The target is an alpha/beta fold hydrolase from Carnobacterium, or possibly one domain of it.

Target sequence: MTINYEFPTPTLISVNGVELEVFEAGQKNWGRPIVLCHGWPEHAFSWRYQVTPLVEAGYHVIIPNQRGYGESSRPKEVIKYDIEHLTGDLVALLDHYQYKDAIFMGHDWGANVVWSMALLYPERVSKMINLSLPYQDRGETLA

Starting minibinder: SPYEELEVQLTRDGRLRIILPDRPVFVNIRADREGRVSVTAIDDRGRVRSEAARMVDGIADVVVRLPRN

Co-folded model of the target and the binder:
């Protein structure tokens, strides 16, 4: 059965001691990465309306489900969700793709992780975009 | 022009289009439930510029002018 929207098929990538479910598009645009960081409670699918425009703008779009979300690893220890582990996942993801840096975009709690990337690993962040929108999941009505 | 433009278009349902300058920038985009959208940019020299617009027919278009280096 074909899904009626153009969200990419994910892969599992083993990095930083976890497996991350990663949705990827625009691989033809290698060299211009943009990493989209979902918020809480959210998931990678929240970015579904951004994928095609970003690919057409010339970006290699990389959308991880963070640890604890979707098919990504879900460690039980609370300490495994501190900012060091969350940012370490993103650093390791860049290393997996062999990128020195990337554009990072985040929403709400995902913006906190993106800000932490810029503070802890400024050499890995080429541009940073933070969104503060009134909805939990873009394109959906809040309950 | 002594400026580079950063443009943000945001729809009521949350779709975002953004045009970024060809240099490092930090961009903060905030929207409220009344349809006001504000954009703050910090360029690679630490200069801060902010603009805001209200949605018209469900679309806000915000242009921020950043001084060239």

Every structure here, and every verdict on whether a mutation strengthens, weakens or maintains binding, comes from computation rather than measurement.

The first step makes two mutations in the binder's third strand, V27H and R30H. V27 pairs its backbone with the target's M128 and N130 and rests its side chain on I129, while R30 lies against the target's S132. The pair is predicted to be very harmful, and the binder can no longer be placed with confidence. A polar histidine may be a poor neighbor for the hydrophobic I129, though either mutation could be responsible.

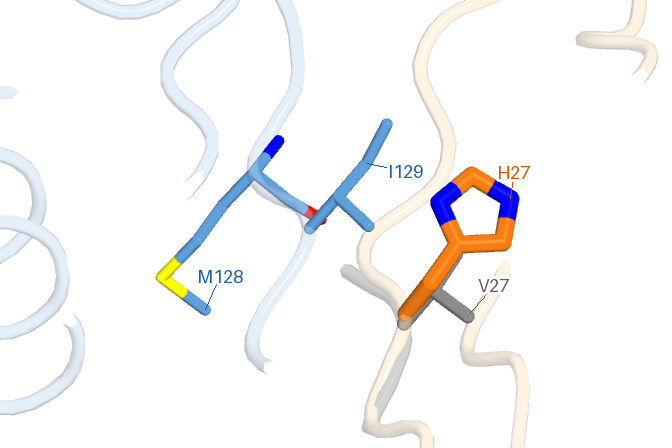
V27H beside the target's M128 and I129, with the old side chain in gray, the new one in orange and target residues in blue. In every panel, a dashed line is a polar contact in that particular model; only those that persist from model to model count as bonds in the text.

Step two tries E7A and V8L in the first strand, where neither original residue has a lasting contact with the target. Predicted binding improves, and this becomes the working design. The new side chains also stay clear of the target, but the binder's R15 gains a hydrogen bond to the backbone of target N4. The benefit is probably indirect, perhaps through the way the binder's own sheet settles.

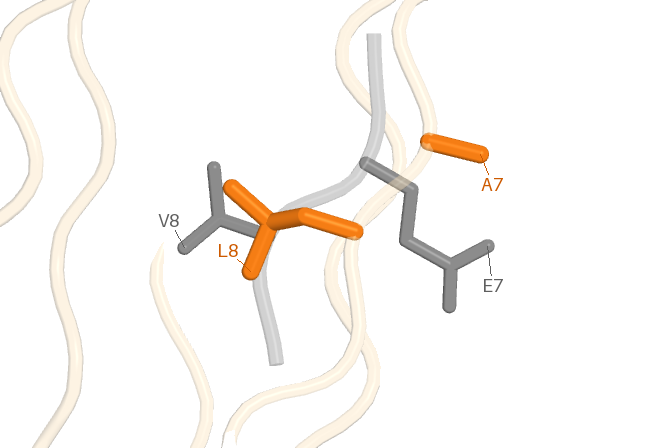
E7A and V8L, with no target residue near enough to draw.

Next come L16P and R17Q in the second strand. L16 sits against the target's M105 and L131 and hydrogen-bonds to Q50 through its backbone; R17 touches target P53 and forms a salt bridge with E56. The change is computed to be strongly unfavorable. P16 keeps only L131, Q17 lets go of the target, and the neighboring G14 and R15 lose contacts too. Proline lacks the backbone NH that strands rely on, and glutamine has no charge to offer E56, so both could contribute.

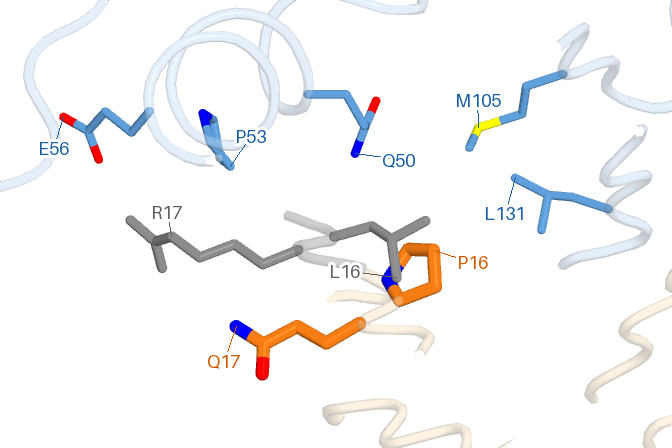
L16P and R17Q with the target's Q50, P53, E56, M105 and L131.

R68D reverses a charge near the binder's C-terminus, at a loop position that makes no consistent target contact. It is expected to hurt. D68 is just as detached, yet the hydrogen bonds from binder R15 to target N4 and from binder I18 to target Y59 disappear. The contacts do not explain how the effect travels.

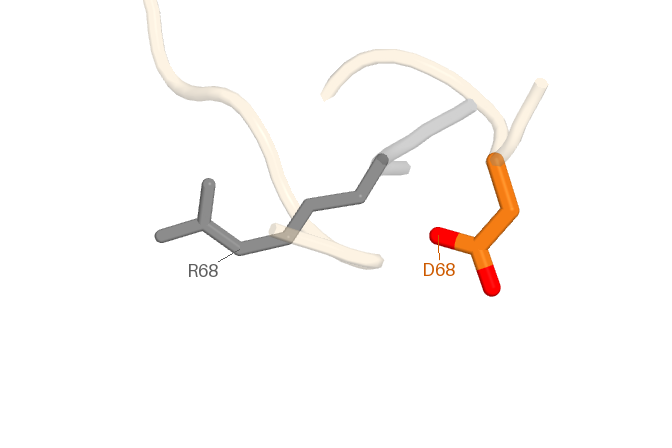
R68D, with no target residue within drawing range.

Step five is another charge reversal, R33E. This loop arginine leans on the target's P134 and Y135, hydrogen-bonds to Y135 and pairs its backbone with A143. Predicted binding is essentially unchanged, and the working design stays as it is. E33 retains only the contact with P134, which suggests that the arginine's other interactions add little.

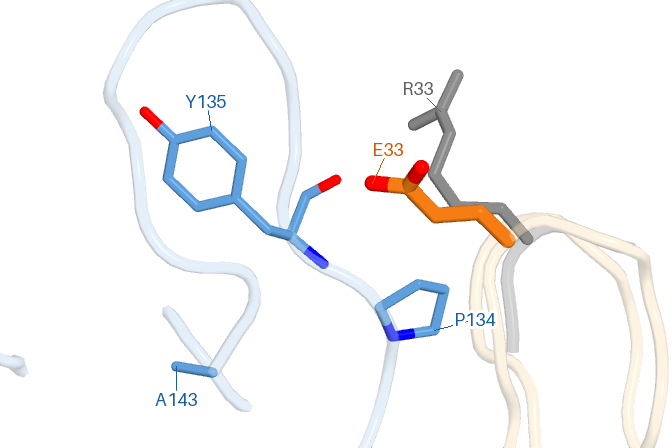
R33E near the target's P134, Y135 and A143.

Step six combines R33E with G14R, in the second strand. The glycine's only link to the target is a backbone hydrogen bond to Q50. This combination is expected to help, and both mutations enter the working design. R14 keeps that bond, stretches along the target's Y49, L133, E140 and L142, and hydrogen-bonds to the backbone of P134 and E140. Binder L10 also moves from target L133 to L142. Since R33E alone made no difference, G14R is the likely source of the gain: its long stem can cover nonpolar surface while its tip donates hydrogen bonds to backbone carbonyls.

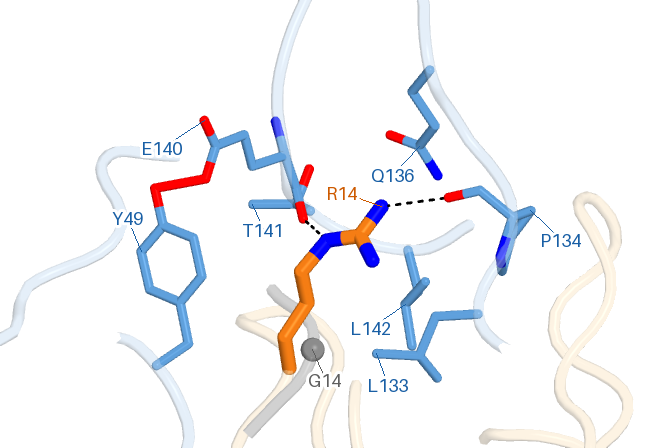
G14R among the target's Y49, L133, P134, E140 and L142.

R14Y and R30L then replace that new arginine and the one lying on the target's S132. Predicted binding is reduced. Y14 holds on to Q50 and touches L133 and D137, but gives up Y49, L142 and the hydrogen bonds to P134 and E140. L30 only grazes S132, and the binder's L10 and R12 lose contacts with target residues 141 and 142. A rigid ring probably cannot copy arginine's reach, although the leucine may share the blame.

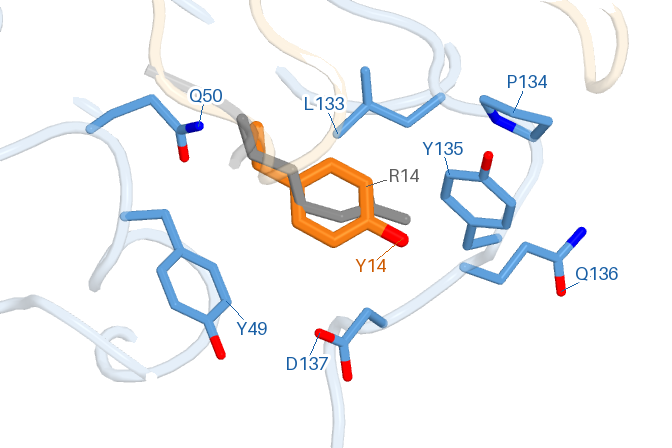
R14Y with the target's Y49, Q50, L133, P134 and D137.

Step eight pairs R12M with V27F. R12, in a binder loop, rests on the target's T141 and L142 and hydrogen-bonds to the backbone of L142 and A143. V27 is the strand residue beside target I129. Together the mutations are predicted to do substantial harm. F27 preserves the valine's contacts, whereas M12 disengages, and the binder's L10 and R14 lose L142 as well. That points toward position 12, but strain from the bulky phenylalanine cannot be excluded.

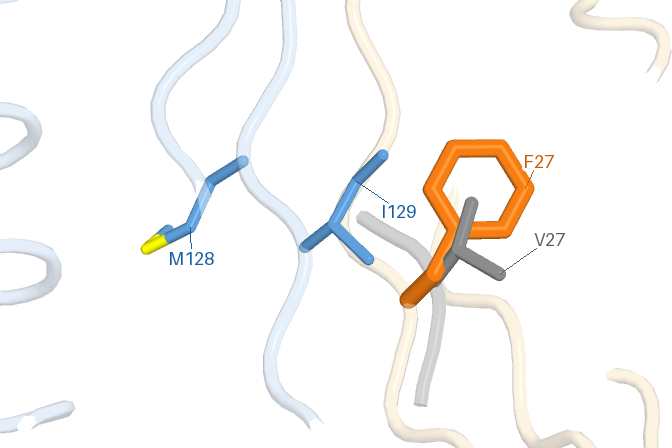
V27F next to the target's M128 and I129.

Step nine tries R12E with N28S, changing the same loop arginine and a third-strand asparagine that hydrogen-bonds to the target's N130. The result is computed to be unfavorable. E12 finds no stable partner, S28 hardly reaches N130, and the binder's L10, R14 and M55 all lose target L142. R12 may hold that end of the target where other binder residues can gather around it, though the shortened side chain at 28 could matter too.

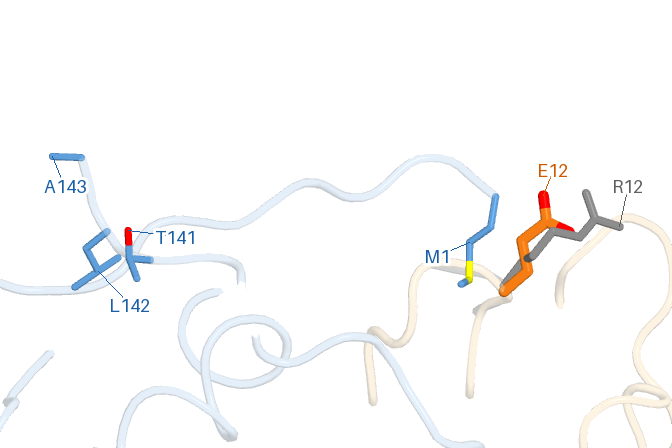
R12E with the target's M1, T141, L142 and A143.

E5V and T11N both fall in the first strand. E5 has no regular target partner, and T11 just brushes the target's L142. These mutations are expected to hurt. The binder shifts, with V5 making a backbone hydrogen bond to target Y59, N11 bonding to D137, and binder E4 forming a salt bridge with target R32. Meanwhile L10 and R12 release L142, and the new contacts apparently fail to make up for it.

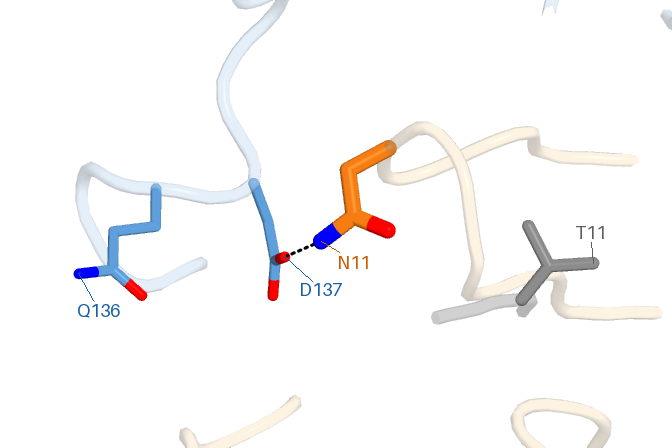
T11N near the target's Q136 and D137, with the old binder laid onto the new pose.

Step eleven changes two loop residues through P24H and E34V. P24 lightly touches the target's S126 and K127, and E34 makes equally faint contact with A143. Predicted binding drops. H24 settles on S126 and hydrogen-bonds to the backbone of V125, while V34 is out of contact. Once more the binder's L10 and R12 lose target L142, which may be the real cost, though it cannot be pinned on either mutation.

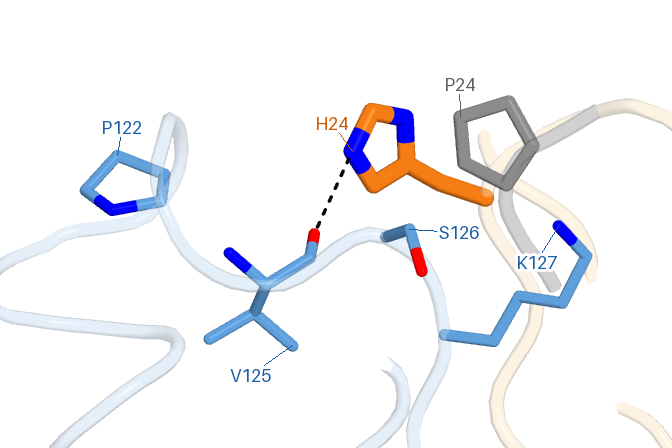
P24H beside the target's P122, V125, S126 and K127.

I18T and E33H follow. I18, in the second strand, has a backbone hydrogen bond to the target's Y59, and E33 sits on target P134. The pair is computed to be highly unfavorable. H33 stays on P134, but T18 loses Y59, the pose moves, and L10 and R12 lose contacts at target residues 141 and 142. Because position 33 has already tolerated a charge reversal, suspicion leans toward the polar threonine, which might disturb the binder's own hydrophobic packing.

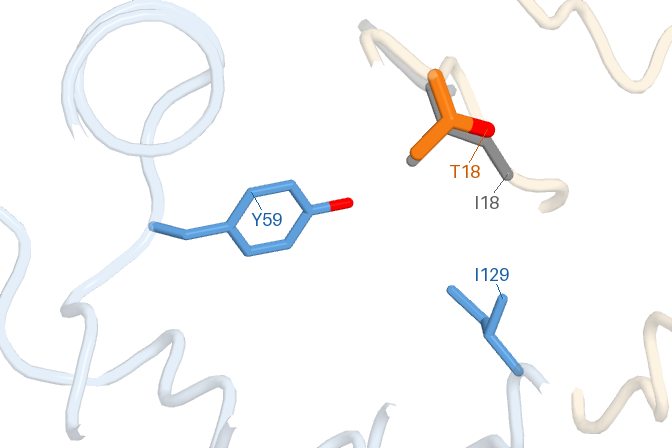
I18T with the target's Y59 and I129.

Step thirteen is P24A alone, at the proline that skims the target's S126 and K127. It is predicted to be helpful and joins the working design. The backbones of binder P21, D22 and A24 now all hydrogen-bond to K127. In exchange, L16 loses target Q50 and L131, and V25 comes off K127. Removing the proline ring without adding bulk plausibly lets the loop curl around the lysine.

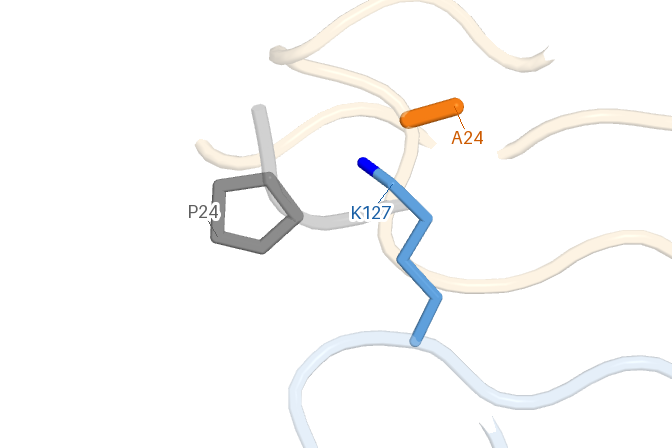
P24A and the target's K127, with the old binder laid onto the new pose.

R12E is now tested by itself, replacing the arginine that holds the target's T141 and L142. Predicted binding is reduced. The binder shifts so that E12 lies on target I3, and binder E4 and E5 pick up contacts with target R32 and Y59. R14 loses its hold on Q50, L133 and P134. With methionine also failing to keep the original contacts, arginine at 12 seems to help position its neighbors.

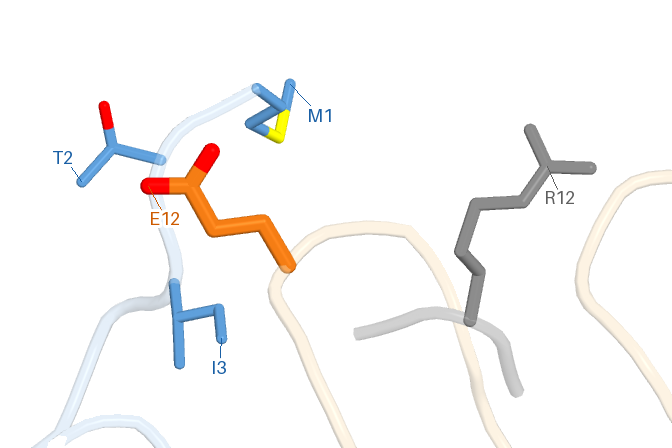
R12E near the target's M1, T2 and I3, with the old binder laid onto the new pose.

Step fifteen combines L20E with V27H. The loop residue L20 lies on the target's K127 and I129, and V27 also touches I129 from the paired strand. The mutations are expected to hurt badly, and no reliable pose emerges. Both put polar groups against the same hydrophobic residue. V27H is common to both variants that could not be placed, which makes it a suspect, though it has not been tested alone.

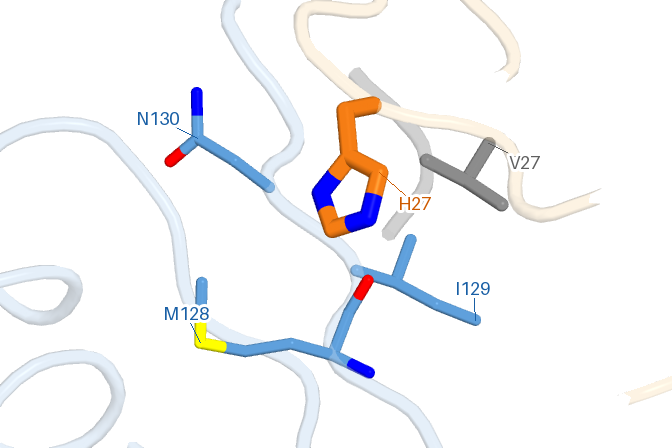
V27H with the target's M128, I129 and N130, the variant laid onto the earlier design's pose.

Step sixteen isolates R30L, at the third-strand arginine resting on the target's S132. Predicted binding falls sharply. L30 scarcely meets S132, and although binder L16 and V25 recover earlier contacts, P21, D22 and A24 all lose their hydrogen bonds to target K127. Arginine's length may suit this polar spot better than leucine's branched tip, but the local contacts hardly explain so large an effect.

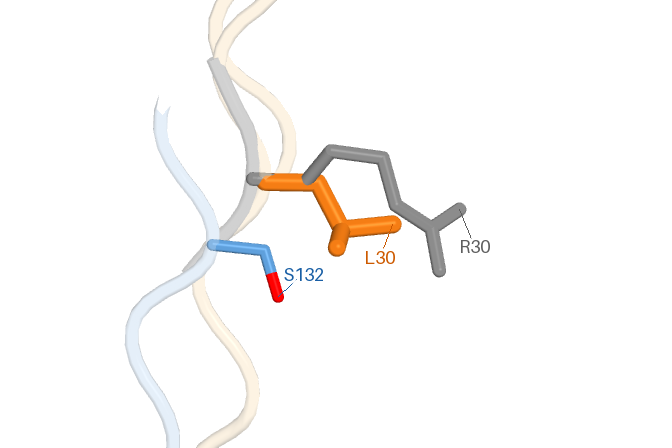
R30L beside the target's S132.

The best design overall is the one from step thirteen. It carries E7A, V8L, G14R, P24A and R33E, has a confidently modelled interface, and is predicted to bind far better than the starting minibinder.

Final sequence: SPYEELALQLTRDRRLRIILPDRAVFVNIRADEEGRVSVTAIDDRGRVRSEAARMVDGIADVVVRLPRN

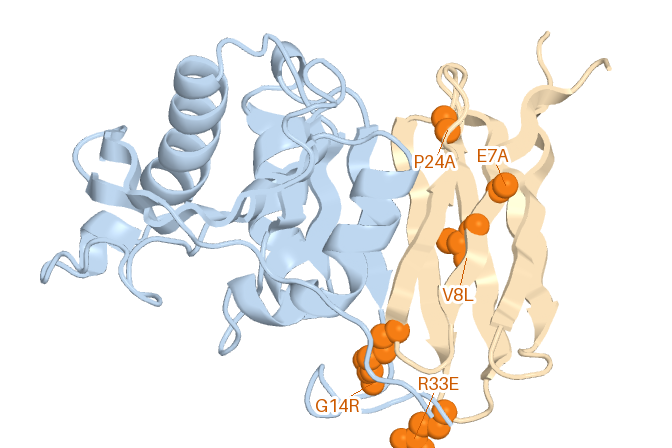
The whole final complex, with the target in pale blue, the binder in pale orange and the side chains that differ from the start as orange spheres.

For this target, the predictions favor a binder whose residues 25 to 31 pair as a strand with target residues 128 to 132. Hydrophobic side chains line that pairing: binder F26 on W115 and M128, L20 and V27 on I129, I29 on L131, and L16 on M105. On the polar side, binder N28 meets target N130, R30 meets S132, and R17 supplies a positive charge for E56.

They also favor arginine at binder positions 12 and 14, the first holding the target's T141 and L142 and the second reaching across Y49 and L133 to the backbone of P134 and E140. A small residue at 24 appears to let the loop backbone engage target K127, while position 33 accepts either charge.

The clearest things to avoid, each predicted to hurt on its own, are glutamate at 12, leucine at 30 and aspartate at 68. Polar residues at 18, 20 or 27, a bulky ring at 27 and proline at 16 also look risky, though they were only tried in pairs. New contacts that come at the expense of the target's L142 repeatedly accompany weaker predicted binding.